Designing a minibinder against a cyanobacterial thioredoxin domain

The target was a thioredoxin domain-containing protein from Cyanobacteriota, possibly one domain of a larger chain.

Target sequence: MKSQMRVSKFNFCAIAIFLTLGIFGSTKADGGIAQFSFSNKSTQTLAQTLPPPPPPAPAKLPVTEQEGPPITSESVPDQIALATHLQTIKARMFGAYWCPHCHTQQELFGQPAFTAITYIECDPRGKDAQPDLCKAANIKAYPTWEIRGKYYTGRLSLEKIAILSGYKGSRNFQPQLPSP

Starting binder, 70 residues: MIPFESLPEDVRRFLRRYYGDVRDLRILAVDEDGRVTYEFEGFRELYDPKRKRIYYRAPDGRERVLMEPD

Co-folded model of the target and the binder:
Amino acid sequence: MKSQMRVSKFNFCAIAIFLTLGIFGSTKADGGIAQFSFSNKSTQTLAQTLPPPPPPAPAKLPVTEQEGPPITSESVPDQIALATHLQTIKARMFGAYWCPHCHTQQELFGQPAFTAITYIECDPRGKDAQPDLCKAANIKAYPTWEIRGKYYTGRLSLEKIAILSGYKGSRNFQPQLPSP
Amino acid sequence: MIPFESLPEDVRRFLRRYYGDVRDLRILAVDEDGRVTYEFEGFRELYDPKRKRIYYRAPDGRERVLMEPD
Repeated sequence: MKSQMRVSKFNFCAIAIFLTLGIFGSTKADGGIAQFSFSNKSTQTLAQTLPPPPPPAPAKLPVTEQEGPPITSESVPDQIALATHLQTIKARMFGAYWCPHCHTQQELFGQPAFTAITYIECDPRGKDAQPDLCKAANIKAYPTWEIRGKYYTGRLSLEKIAILSGYKGSRNFQPQLPSP
Repeated sequence: MIPFESLPEDVRRFLRRYYGDVRDLRILAVDEDGRVTYEFEGFRELYDPKRKRIYYRAPDGRERVLMEPD
């Protein structure tokens, strides 16, 4: 009833403070103007590195900054509470923008609940992608959840996420999976 | 339509592990190599039991790896 934690500016103000500390970093000592690289493409090994099987992958969409479909479901209060708990314990969801099970996972939380969850985009073509984090975590399936230091492959029901995360609130979730 | 329960036991166990609830899996085909093409929630996917991999077939025809073996 007194949901004061949400109004707290602490979660959002911390991000703003981060920006101010980068100004006085040491000067770019290595800014040697003579950026020299062997940009010389005298590729004498052309015959081995360029097999001409170029079925051009006709990416109809821009290759950079790909996004998944927008979330269309609306969160109910308990979904927001669960997502906030996941943010507090720093749970992470690893996925890919093209992955349909990642998208249905997002729809299970809805908007705005899913925006509270830390999502790591593993495909380099995706917006804000962090493939090195996925490699470091040895991610082999999408989605994969990291909850309390353990990894779980595949889409999870909100009930299972609540159990795995130690969520103690009410669990009146609306599991709205889109029917094809 | 191929019933899920007609698939080999190891295939059924693998798919249950990844999906949890397989009631929405519609088995479309099983090829000579044992690869299973199925539809889940309207998405076309393929399980290759020799490689222990699940592939997703995007509407544009691209194939993506949903799950790799360890």

The target's site included W98 and C99 in a loop, P100 and H101 in a helix, and a second loop running from K140 to Y142, with R125 and R155 nearby. All structures and binding effects here were computed, and would need confirming by experiment. Each design was compared with its parent, the best sequence up to that point. Substitutions always refer to the binder.

The first design combined G42A, E45L and L66F. G42, in a loop, had no steady target contact, while E45, on strand 3, lay against the target's H101 and hydrogen-bonded to it. L66, on strand 5, packed against the target's W98, C99 and H101 and made a backbone hydrogen bond with Y142. Binding-wise, the variant was predicted to be severely impaired, and it had no reliable pose. Leucine cannot keep the glutamate's hydrogen bond, and phenylalanine may have crowded the site, but the effects could not be separated.

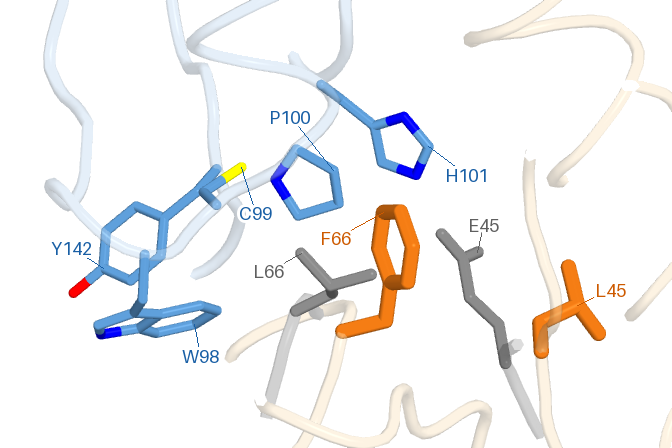
L66F and E45L near target W98, C99 and H101, with old side chains gray, new ones orange and target residues blue. These views use one predicted model apiece and draw its polar contacts as dashes; the text goes by what most predictions agree on, which may be fewer bonds.

The next design paired G42I and E45L with R64L. On strand 5, R64 rested on the target's W98, close to the like charge of R125. With these substitutions, predicted engagement was greatly weakened, and the binder's placement was uncertain. Both designs so far had replaced the flexible G42 and removed E45, so either change could have been responsible.

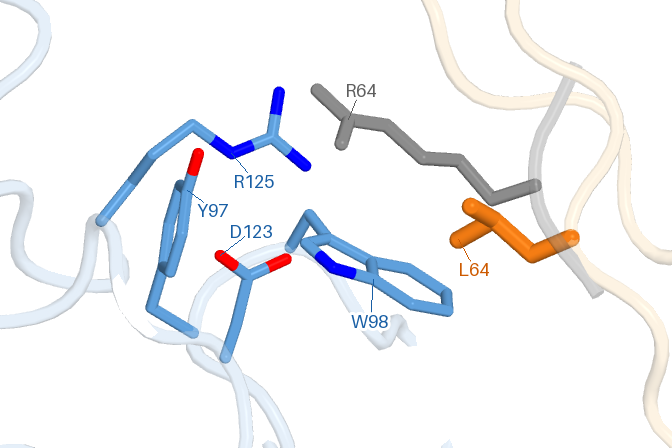
R64L near target W98, D123 and R125.

E45R alone then replaced the hydrogen-bonding partner of the target's H101. When it was introduced into the parent, predicted binding declined sharply, leaving no dependable pose. Arginine is longer, positive and unable to accept a hydrogen bond through its side chain, suggesting that the histidine favored an acceptor here.

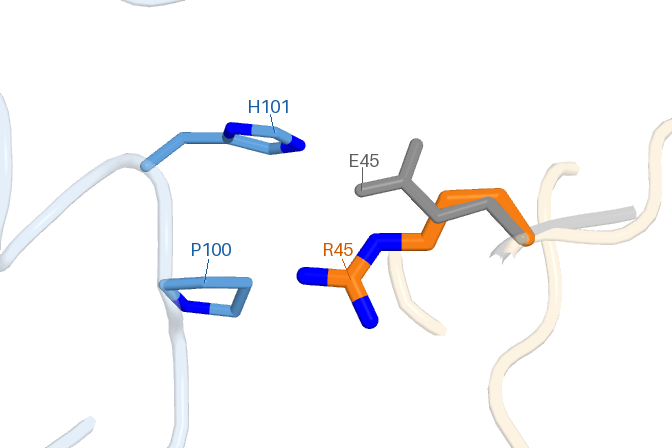
E45R beside target P100 and H101.

A58M lengthened a strand 4 residue that had no steady target contact. Under this substitution, predicted affinity went up. The methionine reached the target's W98, probably helping by covering more of its broad ring with a flexible, nonpolar chain. This design became the parent.

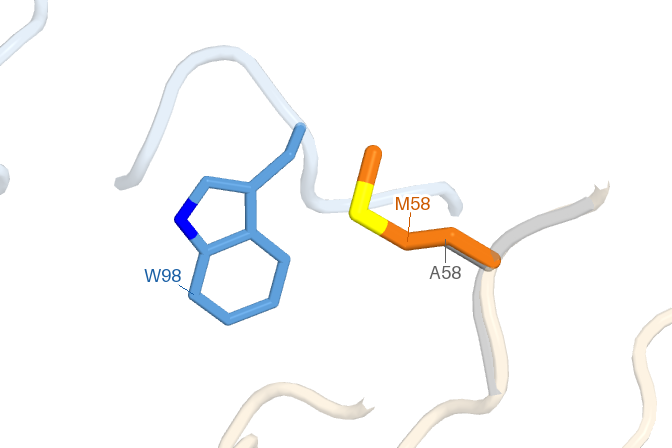
A58M beside target W98.

Y18E, Y56F and R64H came together. Y18, on helix 1, touched the target's H101 and T153 and hydrogen-bonded to the backbone of Y142. Y56, on strand 4, lay against the target's W98 and P100, and R64 also touched W98. The combination was marked as probably a far worse binder, with no trustworthy pose. Losing the ring at position 18 was a plausible cause, though it was not tested alone.

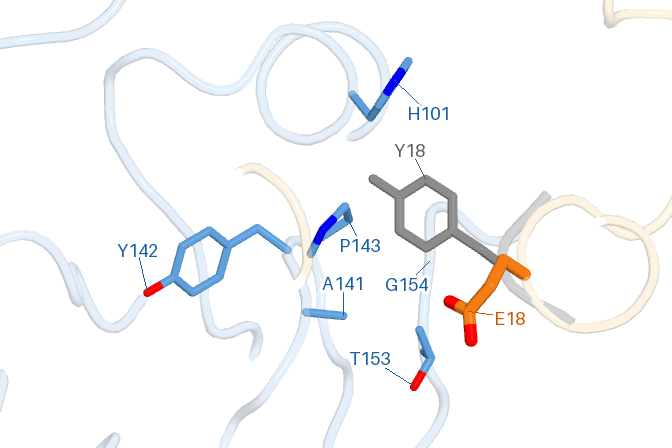
Y18E near target H101, Y142 and T153.

Another design carried E39D, R53S and M67A. Of these strand residues, only M67 steadily touched the target, at A141. In terms of binding, the variant was predicted to be improved. A67 still met the target's A141, D39 and S53 made no steady contact, and the binder's Y18 lost its contact with T153. These contacts did not explain the gain, and all three substitutions were carried forward together.

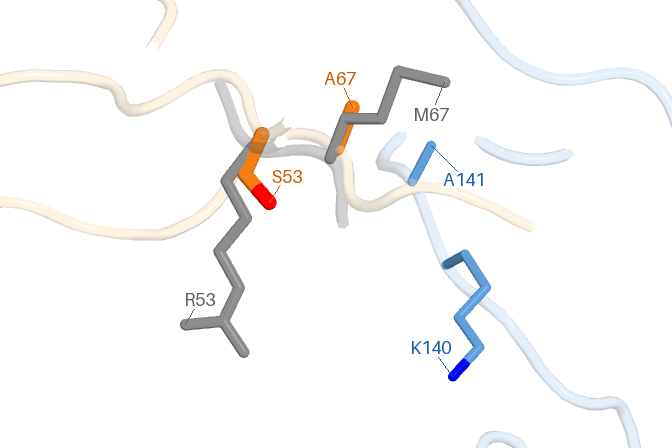
M67A and R53S, with target K140 and A141.

D21M changed a loop residue with no steady target contact. Once the binder took it on, its expected engagement was impaired. The methionine found no partner, the pose shifted, and the binder's E45 stopped packing against the target's H101. The effect was presumably indirect, perhaps through the shape of the loop.

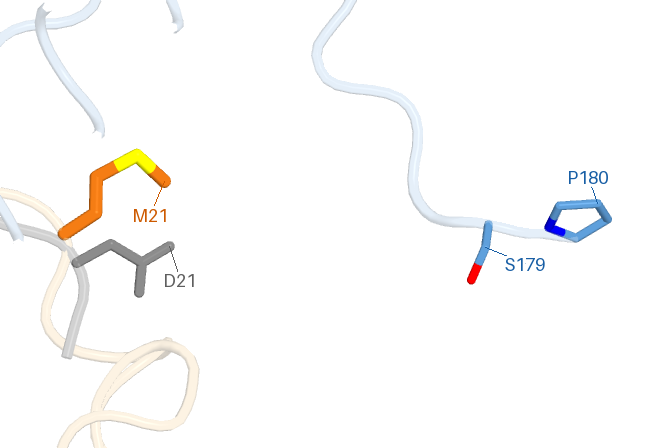
D21M near target S179 and P180.

L66K put a charge where leucine had nestled among the target's W98, C99 and H101. When it entered the parent, modelled binding fell steeply, and no convincing pose remained. Burying a lysine there would probably cost it the surrounding water without supplying an acidic partner.

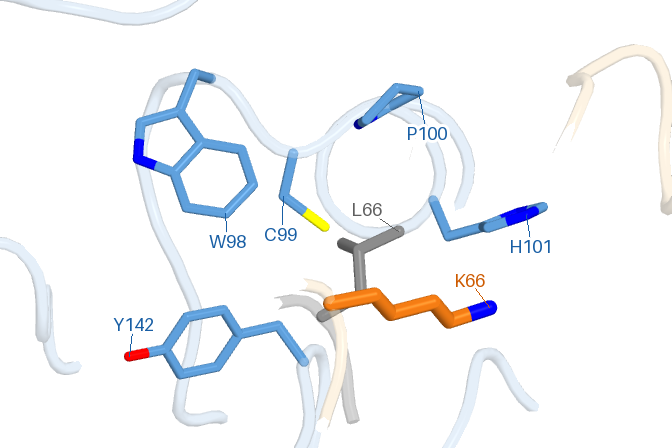
L66K among target W98, C99, H101 and Y142.

Y19H altered a helix 1 residue that only grazed the target's H101. Under Y19H, computed affinity rose. The pose shifted and H19 packed against the target's histidine, while the binder's E45 gave up its packing there but kept its hydrogen bond. The smaller ring may have allowed a closer fit. This design became the parent.

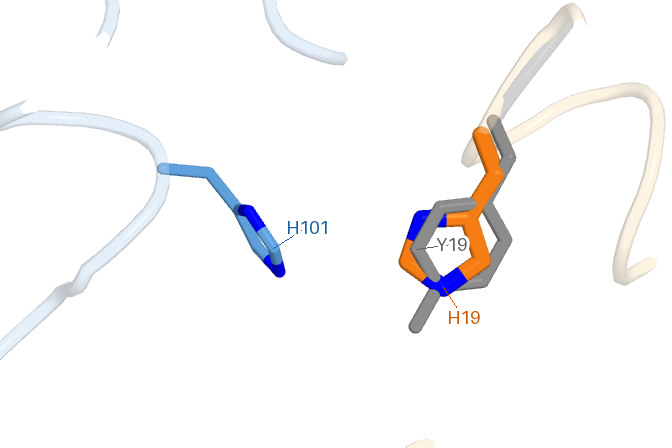
Y19H beside target H101.

R57I, on strand 4, replaced a residue without a steady target contact. It was judged a probably neutral change for binding, and the parent was kept. Isoleucine made no steady contact either. The neighboring M58 lost its packing on the target's W98, a caution against treating that contact as essential.

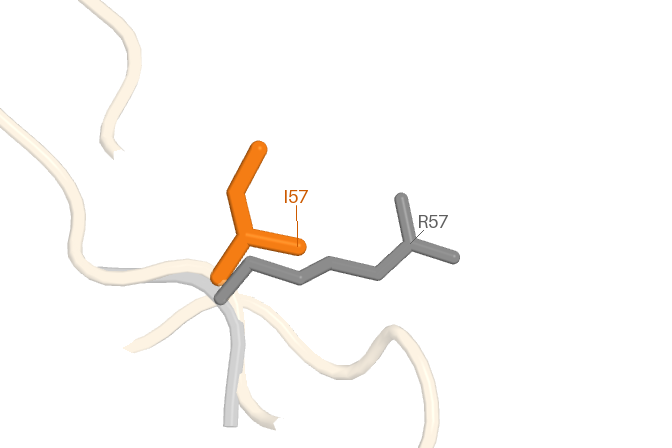
R57I, with no target residue close enough to draw.

K52G removed another strand 4 side chain that did not engage the target. Binding-wise, the variant was predicted to be essentially unchanged, and it was not adopted. Glycine also stayed clear of the target, which probably explained the indifference.

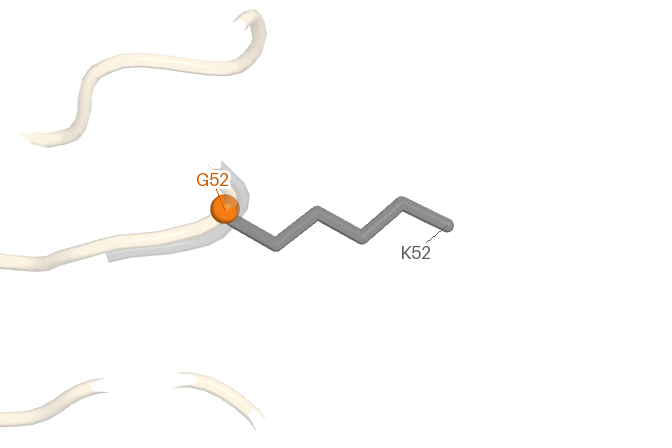
K52G, with no target residue close enough to draw.

E41D, R64W and L66F were next. E41, in a loop, formed a salt bridge with the target's R155, while R64 and L66 both touched W98. With this set, engagement was expected to be badly impaired, and the binder could not be placed reliably. Two bulky rings may have crowded the tryptophan, or the shorter aspartate may have fallen short of the arginine.

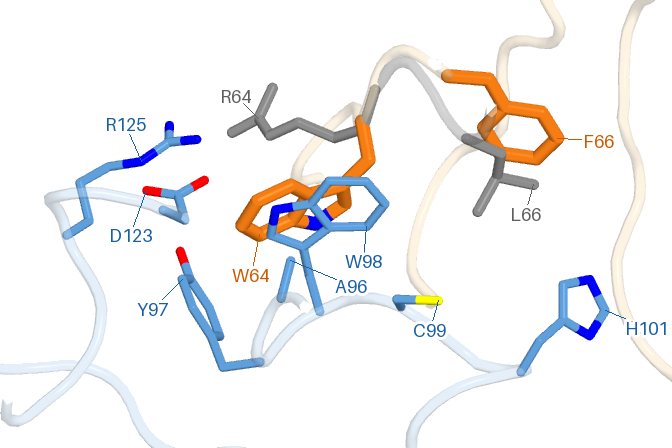
L66F and R64W near target W98, C99, H101 and R125.

E41Q, Y56S and R64K changed the partner of the target's R155, the ring lying on W98 and P100, and the arginine beside W98. When they were introduced, predicted binding dropped heavily. Q41 made only a hydrogen bond to the target's R155, and S56 scarcely reached W98 and P100. K64 stayed on the target's W98, still near R125, and gained a salt bridge with D123. The lost ring and the lost charge at position 41 probably outweighed that gain.

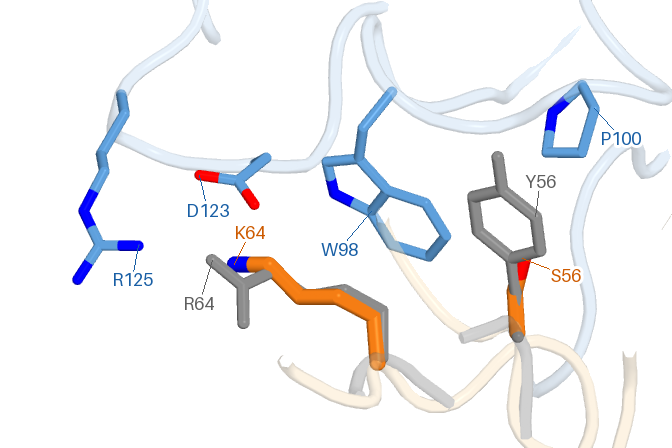
R64K and Y56S near target W98, P100, D123 and R125.

V30I added a methyl group on strand 1, where valine had no steady target contact. Under it, computed affinity held about steady, and the parent stayed. Isoleucine likewise made no contact, as might be expected of a conservative change away from the site.

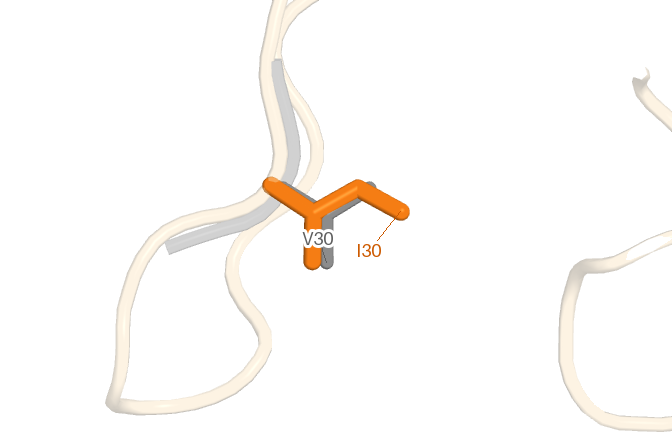
V30I, with no target residue close enough to draw.

R17H, E41I and E68G followed. R17, on helix 1, brushed the target's T153, and E41 paired with R155. The loop residue E68 held the target's K140 through packing, a salt bridge and a backbone hydrogen bond. The design was rated a probably worse binder. H17 still brushed the target's T153, I41 only grazed T104, and G68 kept just the backbone bond. As the pose shifted, the binder's H19 left H101, while Y18 gained packing on T153 and P69 a backbone hydrogen bond to K140. Losing both salt bridges was a likely cause, though neither was isolated.

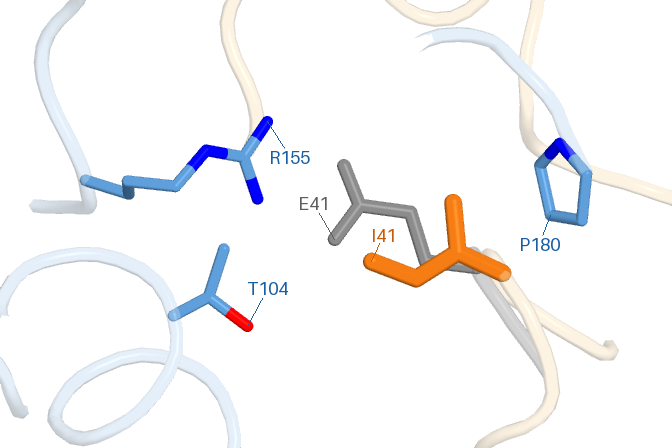
E41I near target T104, R155 and P180.

Y18F, R64E and A67K were also combined. Y18 now packed against the target's H101, A141 and G154 and hydrogen-bonded to the Y142 backbone. R64 lay on the target's W98, and A67 on A141. Binding-wise, the variant was predicted to be greatly impaired. The pose shifted, and F18 touched only the target's A141, as did K67. E64 stayed on the target's W98 and formed a salt bridge with R125, but sat near the like charge of D123. The missing tyrosine hydroxyl may have loosened helix 1, although the other substitutions could have contributed.

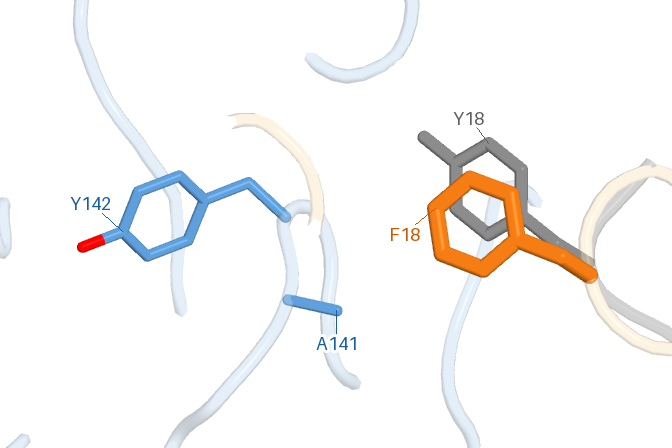
Y18F near target A141 and Y142.

The best design overall was the one produced by Y19H, which also carried E39D, R53S, A58M and M67A. It was predicted to bind far better than the start, with a confidently modelled interface.

Final sequence: MIPFESLPEDVRRFLRRYHGDVRDLRILAVDEDGRVTYDFEGFRELYDPKRKSIYYRMPDGRERVLAEPD

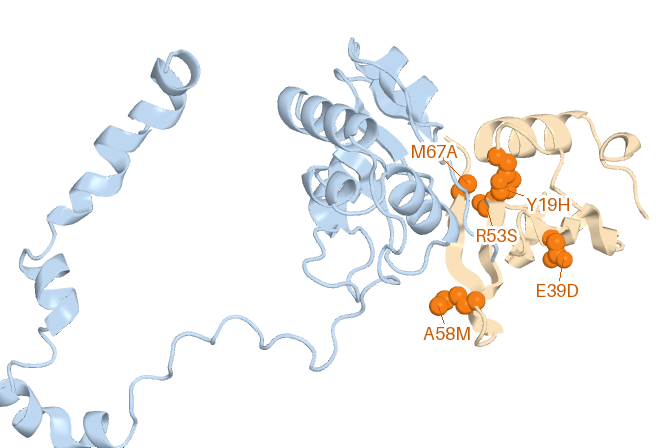
The final complex, with the target pale blue, the binder pale orange and the substituted side chains as orange spheres.

The predictions favored a binder that covered the target's W98 to H101 stretch with nonpolar and aromatic side chains: L66 in the middle, Y56 and M58 on W98, F43 on P100, and F40 and H19 on H101. They also favored E45 as a hydrogen-bonding partner for the target's H101, and Y18 for the backbone of Y142. At the edges, the binder's E41 and E68 matched the target's R155 and K140, and alanine at position 67 sufficed against A141. The evidence for Y18, E41, Y56 and E68 came only from combined substitutions.

The clearest things to avoid were lysine at position 66 and arginine at 45, with methionine at 21 a lesser liability. Every design that replaced R64 also fared far worse in the predictions, even with a new salt bridge, but that position was never changed alone.